Mutating an antibody Fv against an archaeal NUDIX protein

The target, a NUDIX domain-containing protein from unclassified Theionarchaea (possibly a single domain of it): MRDVVTAVLKRGDKILLVKRGVLVNTFKEKWSCISGRMESTPLESVLKEIYEETGLSSNQVTLVKEGKVLQARGEHIQFRVHPFLFEVNCSEIRLNWENTEYRWVHPEEIGTYETVPRLRETIESVLNEWDLT

The starting antibody Fv, with heavy (HC) and light (LC) variable domains: VH: EVQLVESGGGLVQPGGSLRLSCAASGFGEYSPRFHWVRQAPGKGLEWVASINTDTGDTSYADSVKGRFTISADTSKNTAYLQMNSLRAEDTAVYYCARPAYGGGYYISDMAYWGQGTLVTVSS VL: DIQMTQSPSSLSASVGDRVTITCRASQSISVIVAWYQQKPGKAPKLLIYSNSKLQSGVPSRFSGSRSGTDFTLTISSLQPEDFATYYCQQFDYRKYIYTFGQGTKVEIK

Here is the predicted structure of the unmutated complex.
Amino acid sequence: MRDVVTAVLKRGDKILLVKRGVLVNTFKEKWSCISGRMESTPLESVLKEIYEETGLSSNQVTLVKEGKVLQARGEHIQFRVHPFLFEVNCSEIRLNWENTEYRWVHPEEIGTYETVPRLRETIESVLNEWDLT
Amino acid sequence: EVQLVESGGGLVQPGGSLRLSCAASGFGEYSPRFHWVRQAPGKGLEWVASINTDTGDTSYADSVKGRFTISADTSKNTAYLQMNSLRAEDTAVYYCARPAYGGGYYISDMAYWGQGTLVTVSS
Amino acid sequence: DIQMTQSPSSLSASVGDRVTITCRASQSISVIVAWYQQKPGKAPKLLIYSNSKLQSGVPSRFSGSRSGTDFTLTISSLQPEDFATYYCQQFDYRKYIYTFGQGTKVEIK
């Protein structure tokens, strides 16, 4: 069982999706939120992942919520997903090597993307419907 | 409707112990965090302790570490504050508080408060 | 350990005045602030969370902002029901601890 942190980054009524590259170990070319291995406290880990994968520093994001830990199944391992909601005050994204594309999308559009397992459930665990009207 | 009801306050001698309870009702979604916050007569608010009932994580203000223990019984939707080695400066109204929630919970704030229960530490 | 210094400790104002209350954090990062109103004999009421977000049911004359280590609560046009004591409260991401400011009593002039 592996603990991972996932950041749902929100800007207005849109959230950030990133497309995993071909060099990552799992879910190659699938769309996801910002995610990574939990190496310290969940909050420290998620802020580190946000910075590494998007270039956004802690003063460009604001923590809004923590969500319930979810279990997800990969091919060879089960994950515990620690979800967080952040509001972003900057639209500029600088991807690192792990992701090849990014898009700001309305959550209603998620079904048109090939995503990692349980992405919609993860998003819904920290983002309610009032945010989108 | 959400409700928080504190109980267990009273008069106790220095060095004594008390156990406070906070019974929660009406919380229909994921809301795992309880706080205890106290206010000495005529003074400001002081955060005391917090527990995440989903993970079991706890944290304490330095002023109470080693003397107070926060715990919870999720089957009763109730949090507790065991207060040992009480001192006169622990005299306060003790509030239970919980964050706002909805698609997760807000980690940094305290949206719901009980009425408070008075603890008086005096000879 | 992050300290919150709230100022002023009290102020006098008239209905209709713009009121500003400031909290300063001893450190510039890992801090999120909430603001509360408390009337005598009552539990605190959340006004602002996450530095600047207005809590549901709170009038829009209340606002919160941040500049560096300075966090500000503003009441744009003071109403009779706004005479109360106001507290800021920080959350330290690194230590998972919460700290209240000393409070600001807003009194009728």

The site centred on the target's strand from V61 to E66, flanked by helical residues L43 and L47 and by the stretch from E124 to D131. HC CDR-H3 lay along the strand, while the LC loops met L43, L47 and L63. Binder residues are labelled HC or LC, and numbering runs sequentially along each chain rather than by an antibody scheme. Every structure and effect described here was computed, not measured.

The first candidate was HC I107G, in CDR-H3, where the isoleucine rested against target L63 and E66. The complex was predicted to bind far less tightly than the starting design, and the variant had no reliable pose. Glycine removes the hydrophobic side chain and loosens the backbone, either of which could have unsettled the loop.

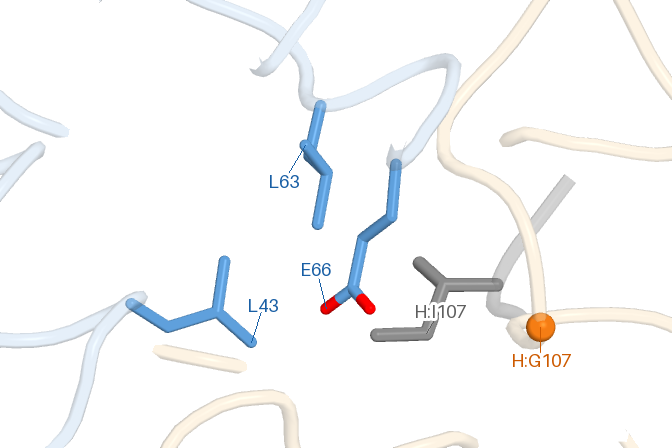
HC I107G laid onto the earlier pose near target L43, L63 and E66, with the old side chain gray, the new one orange and target residues blue. Dashes in these pictures mark polar contacts in a single prediction; the text goes by what most predictions agree on, which may be fewer bonds.

HC I107S replaced the same isoleucine with a small polar residue. It was predicted to be detrimental to binding. Serine touched and hydrogen-bonded to target E66 but lost L63. Elsewhere, HC R33 formed a salt bridge with E66, HC D54 reached target V69 and LC Y93 reached target T62. These gains apparently could not replace hydrophobic contact with the leucine.

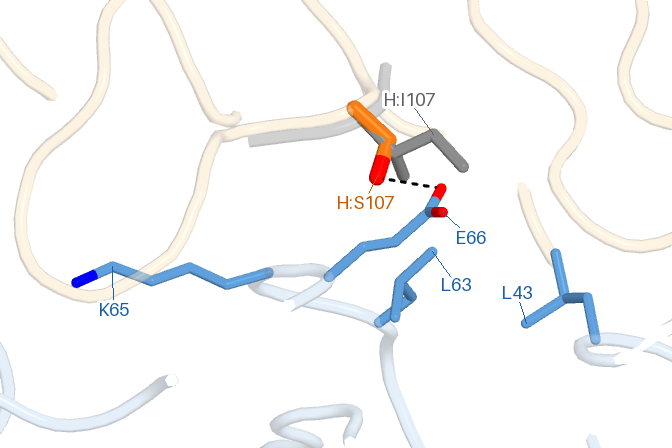
HC I107S with target L43, L63, K65 and E66.

Next came HC Y105I. This tyrosine paired its backbone with that of target E66, lay against the residue and made a further hydrogen bond to it. The mutation was predicted to weaken binding greatly. Isoleucine kept the backbone pairing and the packing, but not the additional bond. The HC R33 salt bridge appeared again, and HC Y30 lost target G67. A purely hydrocarbon side chain was probably a poor partner for the glutamate.

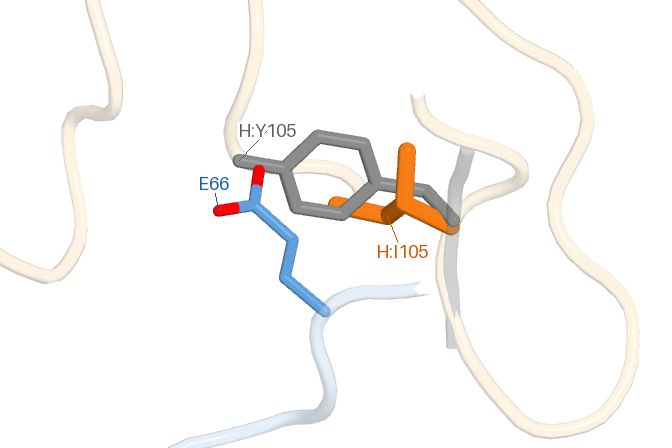
HC Y105I with target E66.

HC G104L added a side chain to a glycine that shared a backbone hydrogen bond with target S125. The complex was predicted to be much weaker than with the current lead, still the starting design. No dependable pose emerged, perhaps because a backbone approach this close left no room for leucine.

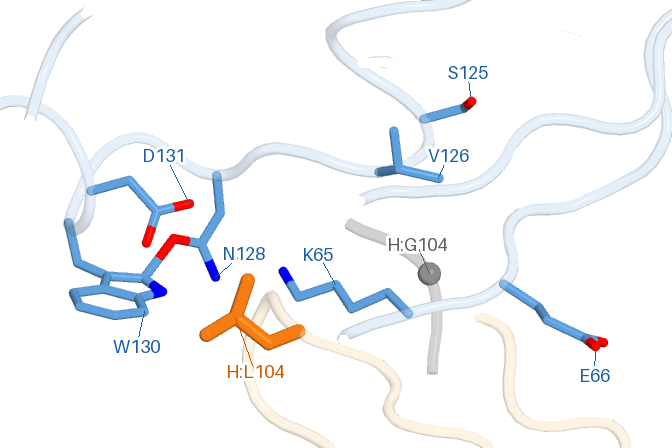
HC G104L laid onto the earlier pose, with target K65, E66, S125, V126, N128, W130 and D131.

One position back, HC G103L changed a glycine whose backbone hydrogen-bonded to target K65. It was predicted to be highly detrimental, and the binder could not be placed with confidence. The loop may have needed glycine's small size or its unusual backbone freedom here.

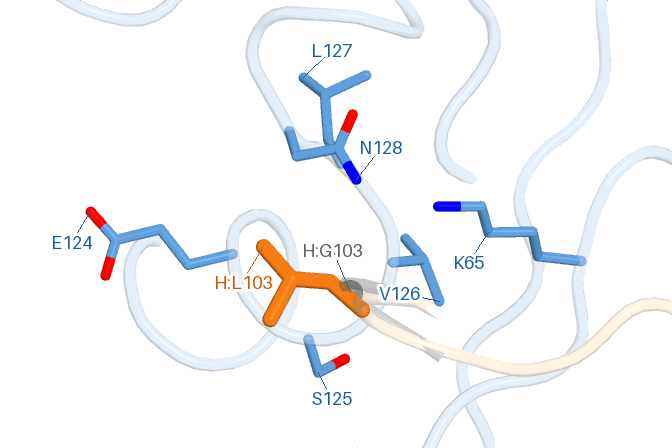
HC G103L with target K65 and E124 through N128.

HC G103D put a negative charge at that same K65-binding position. This CDR-H3 mutation was predicted to weaken binding sharply, and it too left the pose uncertain. Aspartate can pair with lysine, but any such attraction seemed unable to offset the loss of glycine.

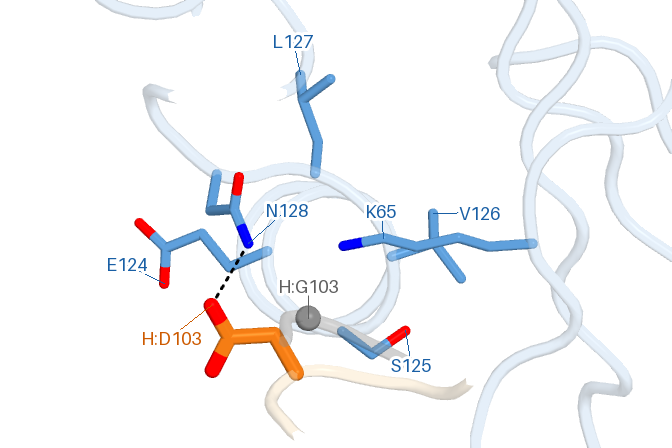
HC G103D with target K65 and E124 through N128.

HC G102D tried aspartate at the neighbouring glycine, whose backbone hydrogen-bonded to target K65 and N128. The variant was predicted to bind far less tightly than the current lead. Without a trustworthy pose the cause was unclear, though crowding or distortion of the loop was plausible.

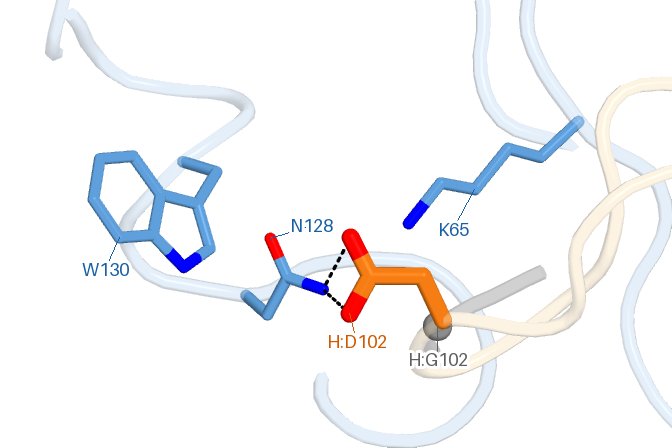
HC G102D with target K65, N128 and W130.

In CDR-L3, LC Y93F removed the hydroxyl from a tyrosine nestled against target L43, L47 and L63. It was predicted to be beneficial for binding, and the candidate became the current lead. Phenylalanine kept the leucine contacts and added target T62, while HC Y106 gained contact with target D131. The hydroxyl had made no hydrogen bond to the target, so a fully nonpolar ring probably suited this greasy patch better.

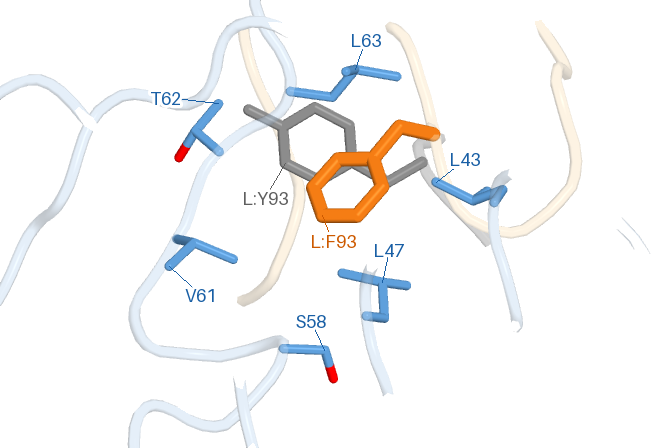
LC Y93F with target L43, L47, S58, V61, T62 and L63, the old binder laid onto the new pose.

On that background, HC G103A added just a methyl group to the glycine that bonded to target K65. The mutation was predicted to weaken binding. Alanine kept the backbone bond and touched target V126 and N128. HC R33, D54 and Y101 gained target E66, V69 and K68 respectively, while HC Y30 lost G67 and HC Y106 lost D131. Even a methyl seemed enough to shift how the binder sat.

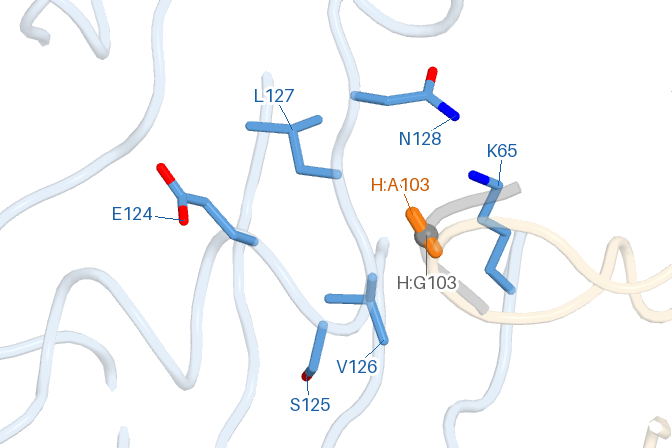
HC G103A with target K65 and E124 through N128.

LC R94S shortened a CDR-L3 arginine that hydrogen-bonded to target S58. The complex was predicted to bind much less tightly than the current lead. Serine made no lasting contact with the target, and HC Y106 lost target D131, although HC D54 picked up target V69. Arginine's reach was probably what let this position engage the target at all.

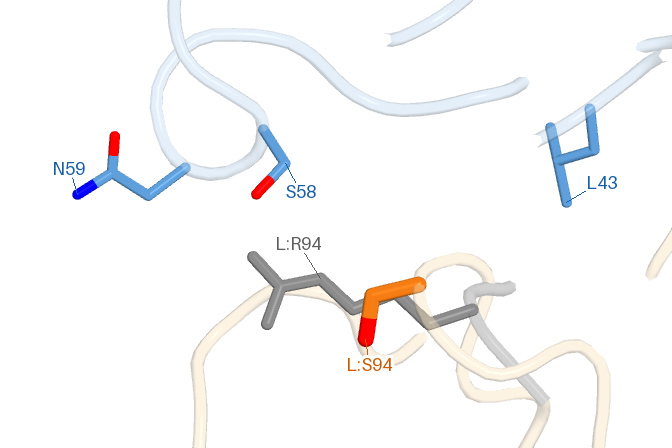
LC R94S with target L43, S58 and N59.

HC I107Y returned to the isoleucine, which in the current lead lay against target L63 and V64 and paired backbones with V64. It was predicted to be very harmful to binding, and no convincing pose was found. Taken with glycine and serine, this suggested a space suited to a medium-sized hydrophobic side chain, with tyrosine too bulky.

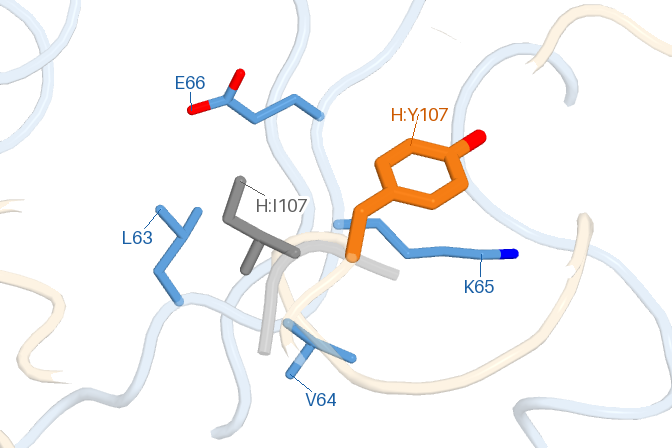
HC I107Y laid onto the earlier pose, with target L63, V64, K65 and E66.

HC Y105F took only the hydroxyl from the tyrosine that packed against and hydrogen-bonded to target E66. This CDR-H3 mutation was predicted to weaken binding greatly. The ring contact and backbone pairing survived, but the side-chain hydrogen bond was gone, which pointed to the hydroxyl as the important feature. The same chemical change had helped at LC 93, where the ring faced leucines instead of a carboxylate.

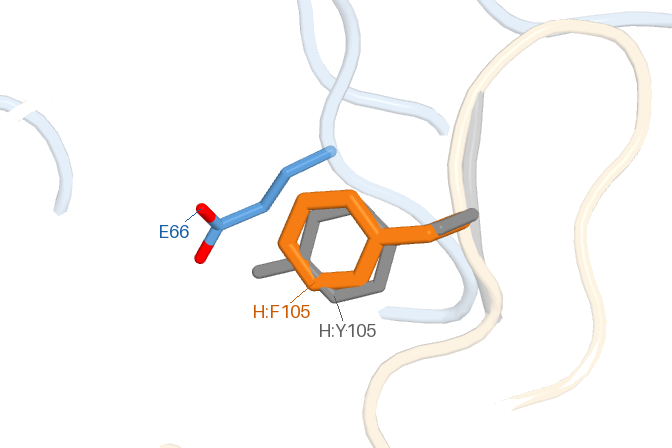
HC Y105F with target E66.

In CDR-L1, LC I32H replaced an isoleucine that had touched target L63 at the start and now rested on T62. The complex was predicted to bind more tightly than the current lead, so this candidate took over, carrying LC Y93F with it. Histidine kept T62 and also reached target E87, packing against it and forming a hydrogen bond. Its polar ring likely helped by offering the glutamate a donor that isoleucine lacked.

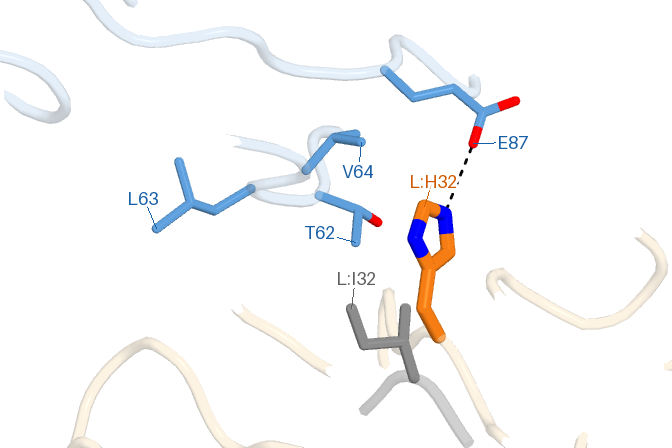
LC I32H with target T62, L63, V64 and E87.

HC Y105P altered both the side chain and the backbone of the tyrosine bonded to target E66. It was predicted to be severely detrimental. Proline only grazed target V64, K65 and E66. The bonds from HC G103 to target K65 and from HC G104 to target S125 disappeared, as did the contact of HC Y106 with target D131. Proline has neither a hydroxyl nor a backbone NH, and its rigidity probably disturbed the surrounding loop.

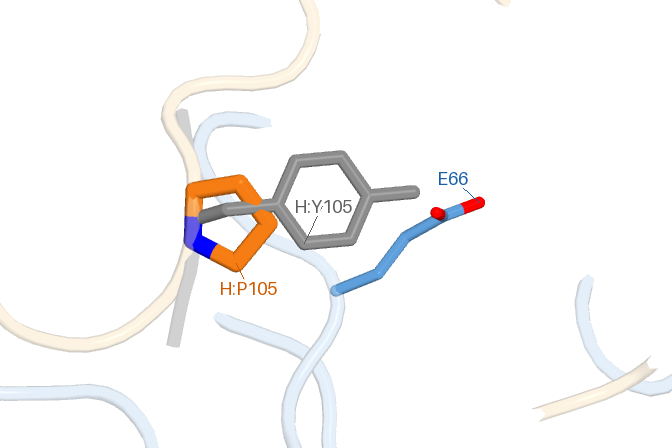
HC Y105P with target E66.

HC G103A was then tried with both LC mutations present, the glycine still bonding to target K65. The mutation was again predicted to weaken binding. Alanine held that bond and touched target V126, L127 and N128, but HC G102 lost its own bond to K65, and HC Y30 left target G67 and K68. HC D54 and Y101 gained target V69 and K68, and LC Y49 bonded to target W130. As before, the new contacts did not appear to pay for the rearrangement.

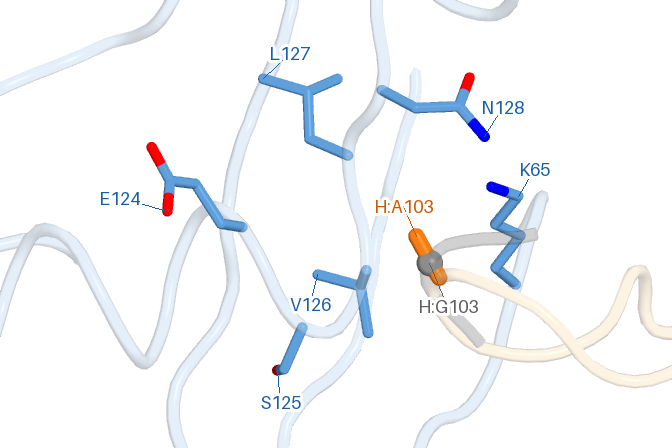
HC G103A with target K65 and E124 through N128.

HC G103W put a large aromatic ring on the same K65-bonded glycine. The variant was predicted to bind far less tightly than the current lead. Tryptophan retained the backbone bond and lay against target E124 and N128, but the same HC G102 and Y30 contacts were lost. Every replacement here had scored below glycine, with alanine the least costly, consistent with a tight turn that had little room to spare.

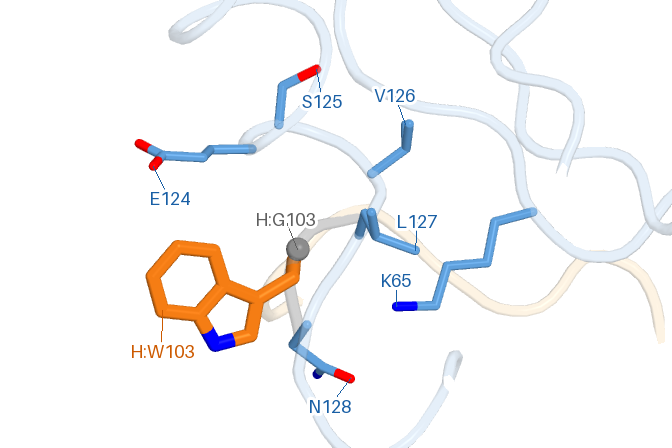
HC G103W with target K65 and E124 through N128.

The best design overall was LC I32H/Y93F, with the HC unchanged. It had a confidently modelled interface and was predicted to bind far better than the starting Fv.

Its sequence: VH: EVQLVESGGGLVQPGGSLRLSCAASGFGEYSPRFHWVRQAPGKGLEWVASINTDTGDTSYADSVKGRFTISADTSKNTAYLQMNSLRAEDTAVYYCARPAYGGGYYISDMAYWGQGTLVTVSS VL: DIQMTQSPSSLSASVGDRVTITCRASQSISVHVAWYQQKPGKAPKLLIYSNSKLQSGVPSRFSGSRSGTDFTLTISSLQPEDFATYYCQQFDFRKYIYTFGQGTKVEIK

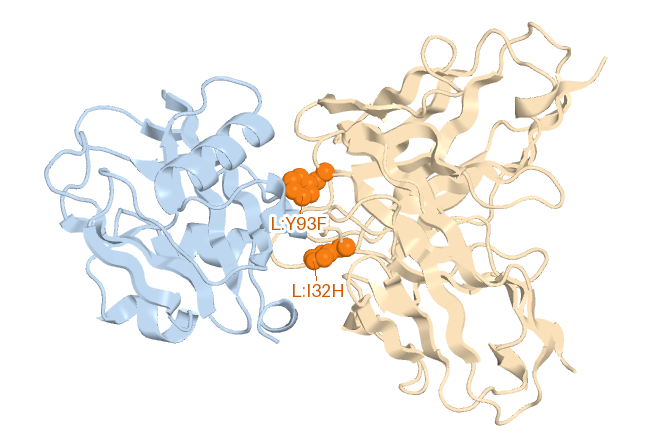
The whole final complex, with the target pale blue, the binder pale orange and side chains that differ from the start as orange spheres.

For this target, the predictions favor a CDR-H3 that binds largely through its backbone. That means glycines at HC 102, 103 and 104 to approach target K65, N128 and S125, tyrosine at HC 105 with its hydroxyl available for E66, and isoleucine at HC 107 against L63 and V64. HC Y30, HC Y106 and LC Y96 also contributed contacts, but were never varied.

On the LC, the predictions favor a nonpolar aromatic ring at 93 for the patch of target L43, L47 and L63, a hydrogen-bonding histidine at 32 for E87, and a long arginine at 94 to reach S58 and N59. They argue against adding side chains to the glycine run, losing the hydroxyl or introducing proline at HC 105, making HC 107 small or bulky, and shortening LC 94 to serine.